The site on this helix-turn-helix DNA binding domain protein, from an unclassified Sourvirus, posed a problem of polar recognition. Much of it consisted of strands and loops bearing lysine, arginine, histidine and glutamate, and such groups give up water at a cost that a binder must repay with well-placed partners. All structures and outcomes described here, including every effect on binding, were predicted by computation rather than measured.

Target sequence: MSVMDLDTTTLAEARAWLEDRLDDGAPCPCCEQNVKVYRRKITSPMARGLLRQYREVGRRPAHSASLVKAETHEFSQLAWWNLITEEPGRREDGGRAGWWSITPAGEQFALGHTRLPKYAHIYDGRVLDLDEGGETVDIHDALGARFHYGDLMAGV

Starting binder, a 63-residue minibinder: MSKFFERFPNSENLLEKLEEYYDELFEEAVKAGGRDSEEFKRVDKEYKEDYKFVQDYLDRKRR

Here is the predicted structure of the unmutated complex.
């Protein structure tokens, strides 16, 4: 089943499903929310969170929410670009949920050495692929005007 | 109600639209007076309030 087939099929199914559920101000049936591929980018707070964790612990595992929760609740989305990885096995026993480490790719991006595809393609909350061949960003582009890279890496 | 919610009252992509909406406002504020300006502080305060509302909304929706 291709993405084109899913979009076409899910459009018709989404319209029928949503029409049954318009009683609480559900989205317009023609908008196809929840049944289409989204594009997501590394947001400015996510980029700040990556730098905050890198500055504090480098690539060592940490409970990332404890370091960055005031800044973003979307930190885990950095895994879509392979910038962080969740600690395996610890989820099996339930003891280390929310522990992440920065990957080698995450370190290179945090140091400003690499560029990534700007967008990840998301379906039903899961990454399908990255927008390869499209627009790219580095850490400075991701931080945007809101945060200054030098200040964040100096710890201010 | 902030101007953000007047524009996007029932969007399923609220977090994405919030970040795009405020990226532009932060860019304008920094260009006008920098990150220490009163305009930047005003935008930052509004962002934090709207972000908290969106997070609280999404937390209730998950329950």
């Amino acid at each position: 089943m291709s993405v084109m087939d899913l979009d076409t099929t899910t459009l018709a199914e989404a319209r029928a499903w949503l029409e049954d559920r318009l009683d609480d101000g559900a989205p317009c049936p023609c908008c196809e929310q929840n049944v289409k591929v989204y594009r997501r980018k590394i947001t400015s707070p996510m980029a700040r969170g990556l730098l905050r964790q890198y500055r504090e612990v480098g690539r060592r595992p940490a409970h990332s929410a404890s370091l960055v929760k005031a800044e973003t609740h979307e930190f885990s989305q950095l895994a879509w670009w392979n910038l962080i990885t969740e600690e395996p096995g610890r989820r099996e026993d339930g003891g280390r949920a929310g522990w992440w480490s920065i990957t080698p790719a995450g370190e290179q991006f945090a140091l400003g050495h690499t560029r990534l595809p700007k967008y990840a393609h998301i379906y039903d909350g899961r990454v399908l692929d990255l927008d390869e061949g499209g627009e790219t960003v580095d850490i400075h582009d991701a931080l945007g005007a809101r945060f200054h890279y030098g200040d964040l890496m100096a710890g201010v | 109600m902030s101007k953000f919610f007047e524009r996007f009252p029932n969007s399923e992509n609220l977090l994405e639209k919030l970040e795009e909406y405020y990226d532009e406002l932060f860019e304008e504020a920094v260009k006008a007076g920098g990150r220490d300006s009163e305009e930047f502080k005003r935008v930052d305060k509004e962002y934090k309030e709207d972000y908290k509302f969106v997070q609280d909304y999404l937390d209730r929706k998950r329950r």

The binder initially presented its second and third helices and nearby loops. Helix 2 ran past target R40, K41, T43 and P45, while helix 3 met target H73, E74 and R146. Each trial mutated the binder and was compared with the baseline, the best design up to that point.

## Trial 1

D23->E with Y47->F gave a large predicted loss. In the baseline, D23 on helix 2 formed a salt bridge with target K41, and Y47 on helix 3 lay against target R146. The mutations lengthened the acid and removed the ring's hydroxyl, but no reliable pose emerged to show which mattered.

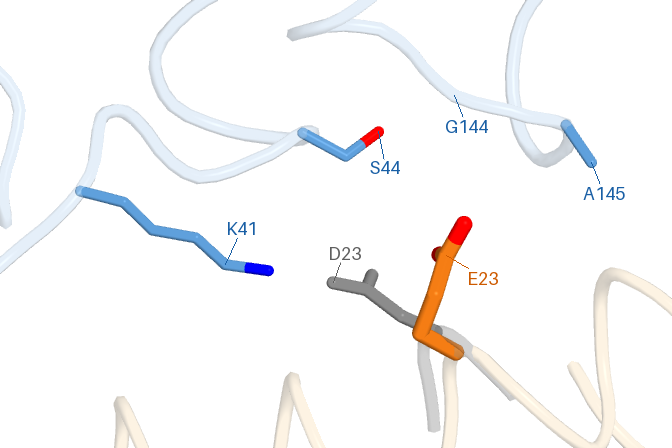
D23->E overlaid on the baseline pose near target K41 and A145, with the old side chain gray, the new one orange and target residues blue. Only one of the repeated predictions is pictured each time, with dashes for its possible hydrogen bonds; the discussion ignores those that don't recur across predictions.

## Trial 2

R35->Q with Q55->E ranked far lower and could not be placed confidently. The binder's loop residue R35 had hydrogen-bonded to the backbone of target A145 and R146, which a shorter, neutral glutamine might not reach. Q55 had hydrogen-bonded to target H73 and E74, so glutamate there may also have introduced repulsion.

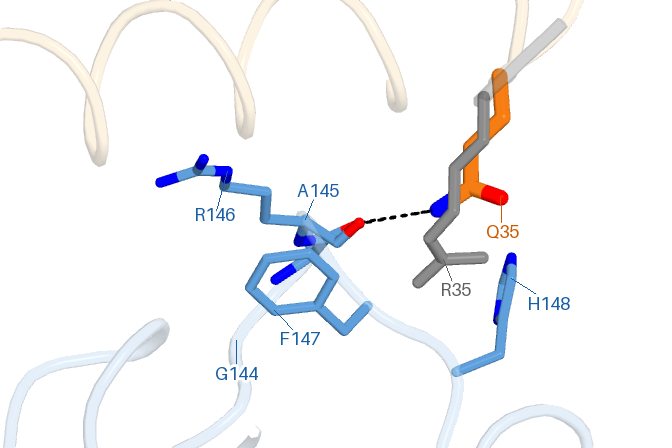
R35->Q beside target A145, R146 and H148.

## Trial 3

E12->G, E16->L and Q55->F were together predicted to be harmless, ranking about level with the baseline, which was retained. Binder position 12 only grazed the target with either residue. In a shifted pose, L16 traded the salt bridge with target R40 for packing against target R39, K41 and Y119, and binder E20 gained a hydrogen bond to that tyrosine. F55 lost the glutamine's hydrogen bonds but still touched target H73. New contacts may have offset those lost.

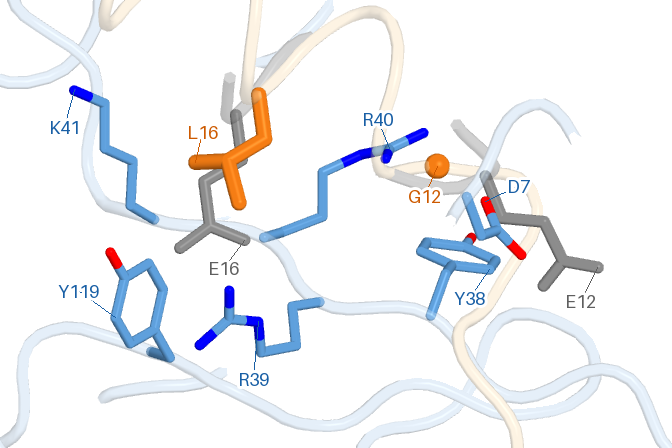
E12->G and E16->L near target Y38, R40, K41 and Y119, with the old binder overlaid on the new pose.

## Trial 4

R35->E and D44->R came out far behind in the prediction, with no dependable pose. Both reversed a charge beside the same target loop. Glutamate could not donate the hydrogen bonds that binder R35 had made to its backbone, and arginine at binder position 44 would face target R146, formerly its salt-bridge partner, with a like charge.

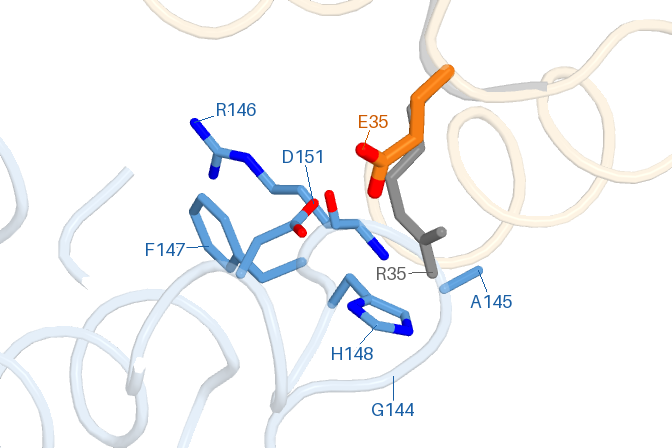
R35->E overlaid on the baseline pose near target A145, R146 and H148.

## Trial 5

L15->Y, E19->D and K52->Q produced a clear predicted gain and became the baseline. On helix 2, Y15 extended the leucine's contact with target E74 to H73. Whereas E19 had rested on target T43 and P45, D19 formed a salt bridge with target K41, packed against T43 and S44, and hydrogen-bonded to the S44 backbone. The shorter acid plausibly fitted this pocket better, although no mutation was tested alone. Binder position 52 had no persistent contact before or after.

The pose also moved: binder D23 exchanged target K41 for the A145 backbone, binder E16 and E20 engaged K41, and binder N13 and V30 lost their packing contacts.

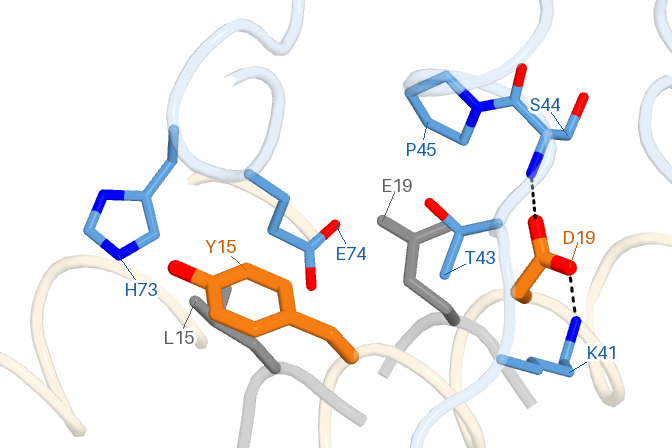
E19->D and L15->Y among target K41, T43, S44, H73 and E74.

## Trial 6

D19->P, R35->M and Q55->K were predicted to be very harmful, and left the pose unresolved. Proline removed the acid paired with target K41 and probably distorted helix 2. Methionine could not reproduce the arginine's hydrogen bond to target A145, while lysine brought a charge beside target H73.

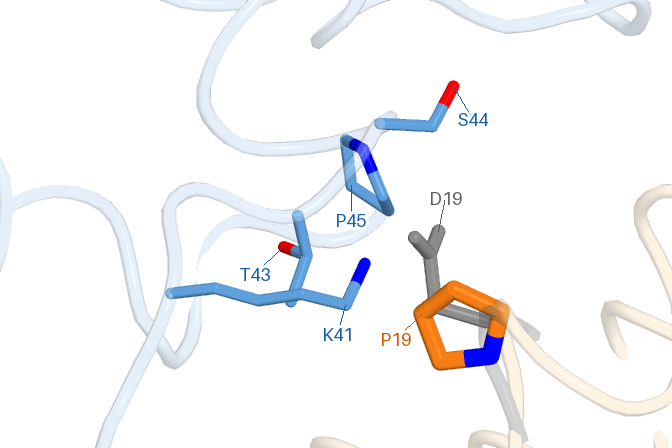
D19->P overlaid on the baseline pose near target K41, T43 and S44.

## Trial 7

Y15->L, D19->E and D23->E ranked far below the baseline. L15 lost target H73 and scarcely reached E74. E19 kept only its packing on target T43, and E23 took over the K41 salt bridge while giving up the A145 backbone. As the pose shifted, binder E16 and E20 lost contacts with K41, though binder V30 and Y51 gained others. Preserving a bridge to that lysine was apparently insufficient without the surrounding backbone hydrogen bonds.

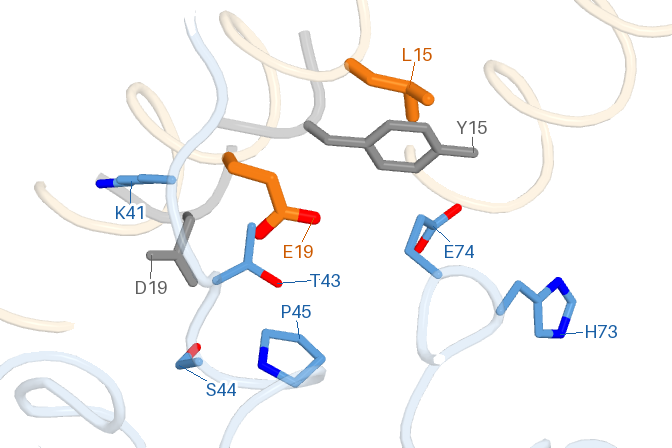
D19->E and Y15->L near target K41, T43, H73 and E74.

## Trial 8

With F26->E and D44->Q came a large predicted loss and no trustworthy pose. Binder F26 had covered target A145 and R146, while binder D44 paired with that arginine's charge. An acid offered at position 26 did not appear to compensate for losing both the aromatic surface and the original salt bridge.

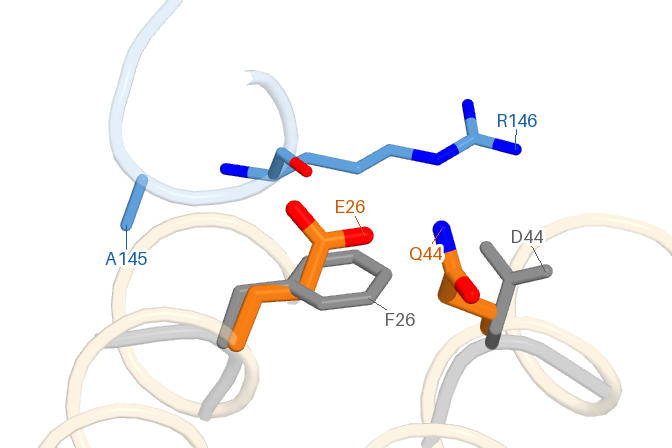
F26->E and D44->Q overlaid on the baseline pose beside target A145 and R146.

## Trial 9

E20->R with D44->E fell far behind in the prediction, without a settled pose. Binder E20 had lain against target K41, which might repel an arginine. Glutamate at position 44 preserved the charge facing target R146, but its extra methylene could have misplaced the carboxylate. Either change might account for the result.

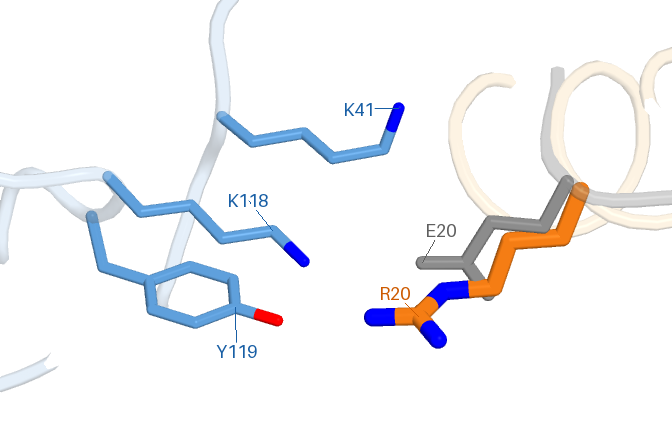
E20->R overlaid on the baseline pose near target K41, K118 and Y119.

## Trial 10

Y15->L, E20->G and D23->E ranked much lower, and their contacts could not be assigned. The mutations removed the ring against target H73 and E74, deleted a side chain touching target K41, and lengthened the acid at the target A145 backbone. Glycine may also have weakened helix 2.

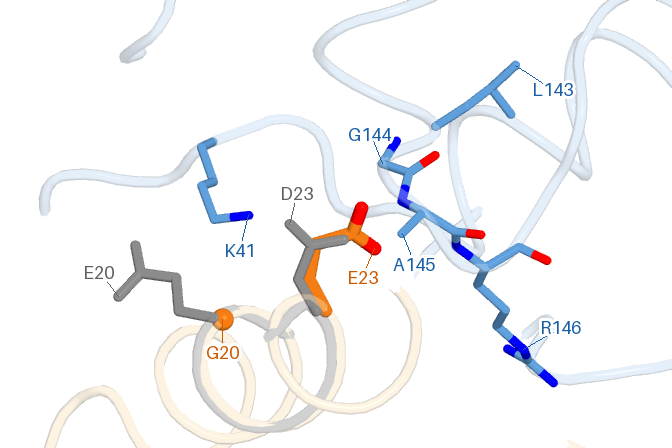
D23->E and E20->G overlaid on the baseline pose near target K41 and A145.

## Trial 11

R35->T, F40->H and Y51->F were predicted to be strongly harmful, yielding no credible pose. Threonine was probably too short to replace the arginine at target A145 and H148, and histidine made the packing against target R146 more polar. Binder Y51 had only packed on target E71 in this baseline, so its contacts suggested no particular cost for losing the hydroxyl.

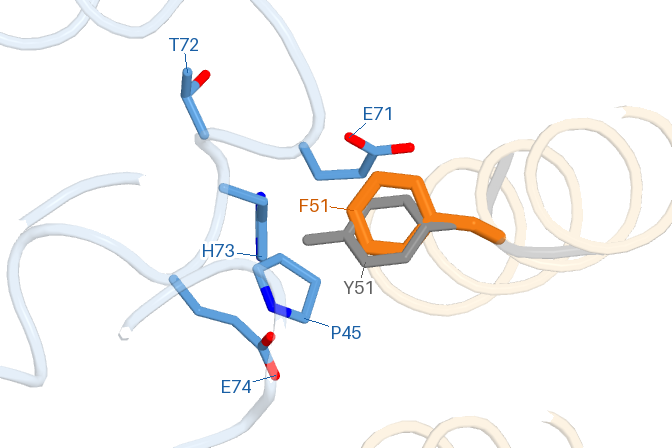
Y51->F overlaid on the baseline pose near target P45, E71, H73 and E74.

## Trial 12

The prediction put D19->Y with F26->N far behind, and the pose was uncertain. A bulky, neutral ring replaced the small acid fitted among target K41, T43 and S44, while a small amide replaced the ring on target A145 and R146. Both sites plausibly received unsuitable chemistry.

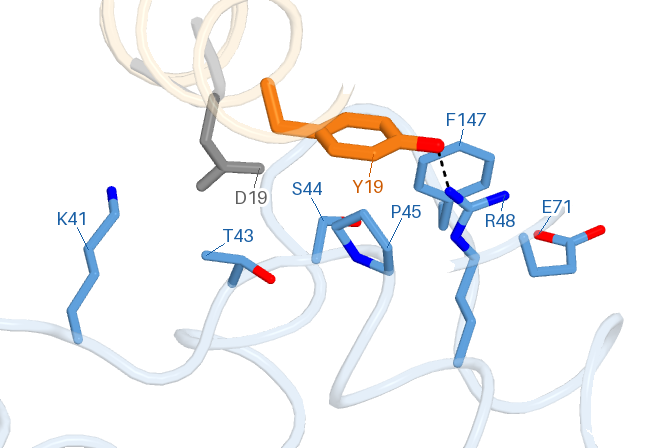
D19->Y among target K41, T43, S44 and P45.

## Trial 13

E20->L and R35->K brought a large predicted loss, with no reliable placement. Leucine removed an acid beside target K41. Lysine kept the charge at binder position 35 but lacked the flat guanidinium, with its several hydrogen-bond donors, for engaging target A145 and H148. Charge alone may not have sufficed there, although the accompanying mutation left this open.

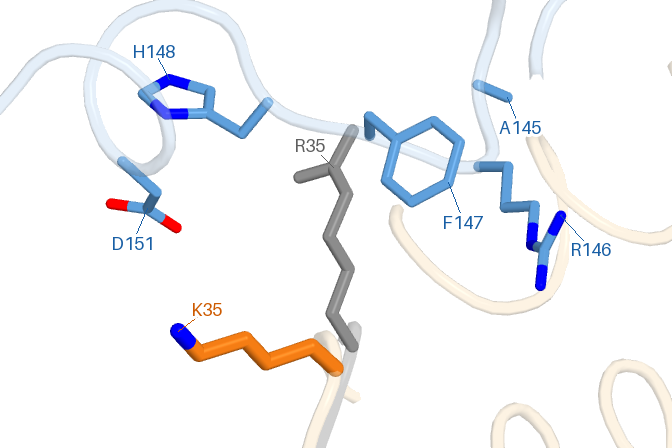
R35->K overlaid on the baseline pose near target A145, F147 and H148.

## Trial 14

F26->E paired with D44->R ranked far lower and gave no convincing pose. Target R146 stood to lose both its phenylalanine cover and its aspartate partner, and to acquire a positive neighbour. As in trial 8, relocating the binder's acid to position 26 seemed a poor substitute.

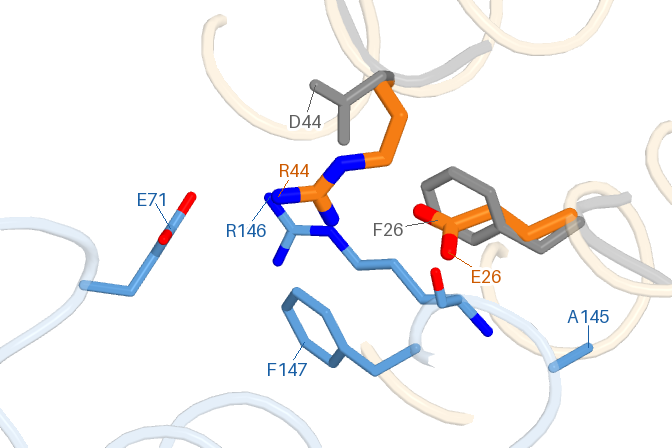
F26->E and D44->R overlaid on the baseline pose near target A145 and R146.

## Trial 15

E16->D with Y47->F came out far ahead in the prediction and was carried forward. D16 kept the glutamate's packing on target R40 and K41 and its hydrogen bond to the K41 backbone, and added a salt bridge with R40, despite lying near the like charge of target E74. F47 retained target E71 and R146 and also reached P45, a nonpolar surface suited to a ring without a hydroxyl.

In the adjusted pose, binder Y51 gained packing on target P45 and a hydrogen bond to E74, binder D19 added one to target S44, and binder N13 lost its bond to target R40. Credit could not be divided, but F47's presence here suggested that D23->E had been the liability in trial 1, albeit on another baseline.

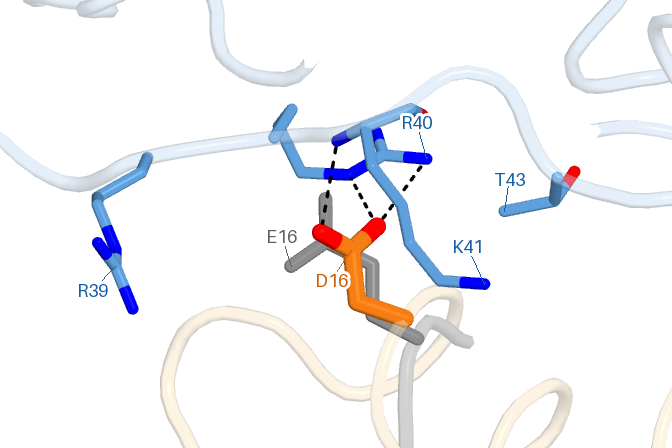
E16->D beside target R39, R40, K41 and T43.

## Trial 16

F26->E with Y51->R was predicted to be very harmful, and no pose was well supported. Binder Y51 now packed against target P45, E71 and E74 and hydrogen-bonded to E74. Arginine might have complemented those acids, but it sacrificed the ring, and the simultaneous loss of F26 from target A145 and R146 obscured its own effect.

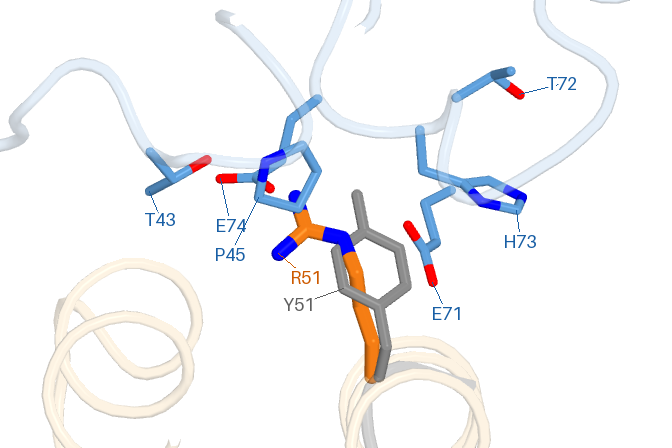
Y51->R overlaid on the baseline pose near target P45, E71 and E74.

## Trial 17

D19->E and E20->D ranked much lower, leaving the binding mode undefined. The exchange conserved charge and merely moved a methylene between neighbours. Since binder D19 had bridged target K41 and hydrogen-bonded to S44, and binder E20 had packed on K41, the result suggested that the reach of these acids mattered.

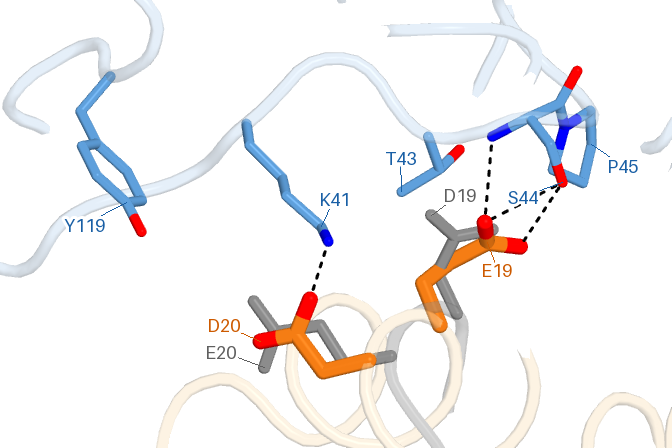
D19->E and E20->D near target K41, T43 and S44.

## Trial 18

P9->R with Q55->A gave a clear predicted gain and replaced the baseline. Binder position 9, in a loop, had no lasting target contact as either residue, and A55 touched target H73 as the glutamine had. The pose shifted so that binder Y51 gained a hydrogen bond to the H73 backbone, while binder D19 lost one to target S44 but kept its backbone bond. Alanine may have let helix 3 settle differently, though the contacts did not fully explain the gain.

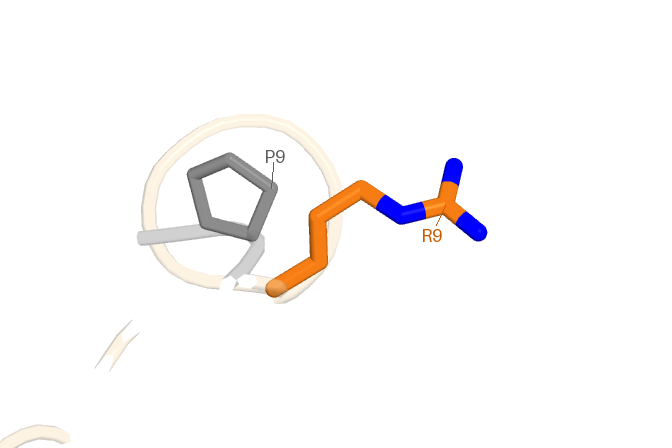
P9->R, with no target residue near enough to be drawn.

## Trial 19

E12->Q, Y15->H and R35->E produced a large predicted loss and no secure pose. Glutamine removed the salt bridge that binder E12 now made with target K36, and histidine offered a smaller ring to target E74. Glutamate at position 35 could not replace the arginine's hydrogen bonds, which by then reached the backbone of target A145, R146 and F147.

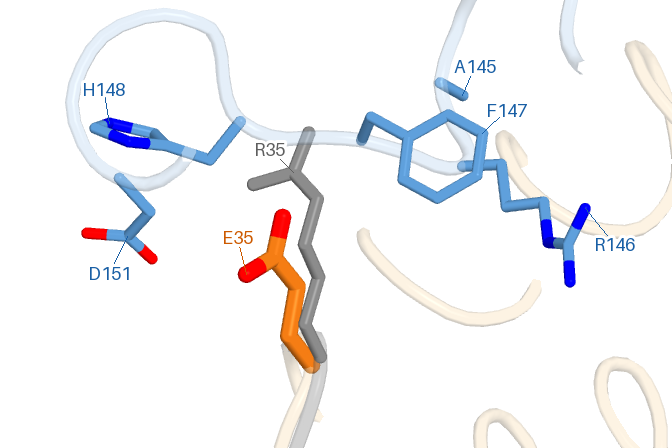
R35->E overlaid on the baseline pose near target A145, R146, F147 and H148.

## The resulting design

The best design was that of trial 18, carrying P9->R, L15->Y, E16->D, E19->D, Y47->F, K52->Q and Q55->A. It ranked far above the start, with a confidently predicted interface.

Final sequence: MSKFFERFRNSENLYDKLDEYYDELFEEAVKAGGRDSEEFKRVDKEFKEDYQFVADYLDRKRR

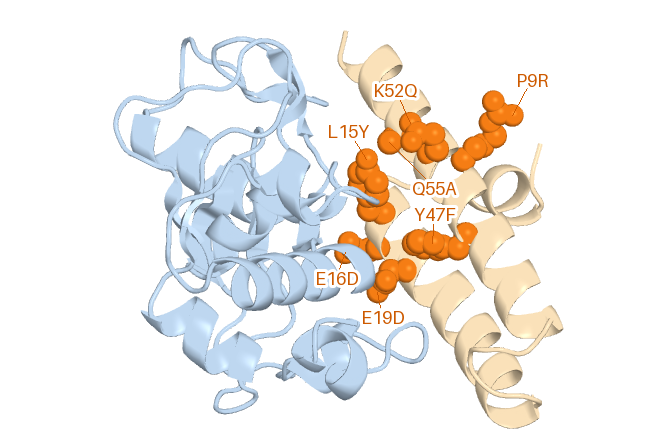
The final complex, with the target pale blue, the binder pale orange and side chains differing from the start as orange spheres.

The predictions favored short acids along binder helix 2: D16 at target R40 and K41, D19 at target K41 and S44, and D23 at the target A145 backbone, supported by E20 against K41. Around target R146 they favored binder D44 for charge pairing and F26, F40 and F47 for packing, with binder R35 donating hydrogen bonds to that loop's backbone. Binder Y15 and Y51 suited the region of target E74, while position 55 accommodated a small alanine.

Lengthening the acids at binder positions 19, 23 or 44, placing positive charge at 20 or 44, putting a polar residue at 26 and replacing R35 all accompanied large predicted losses. Because mutations were always combined, these individual preferences remained inferences, but together they pointed to acids of the appropriate length, aromatic cover for target R146 and hydrogen bonds to exposed backbone.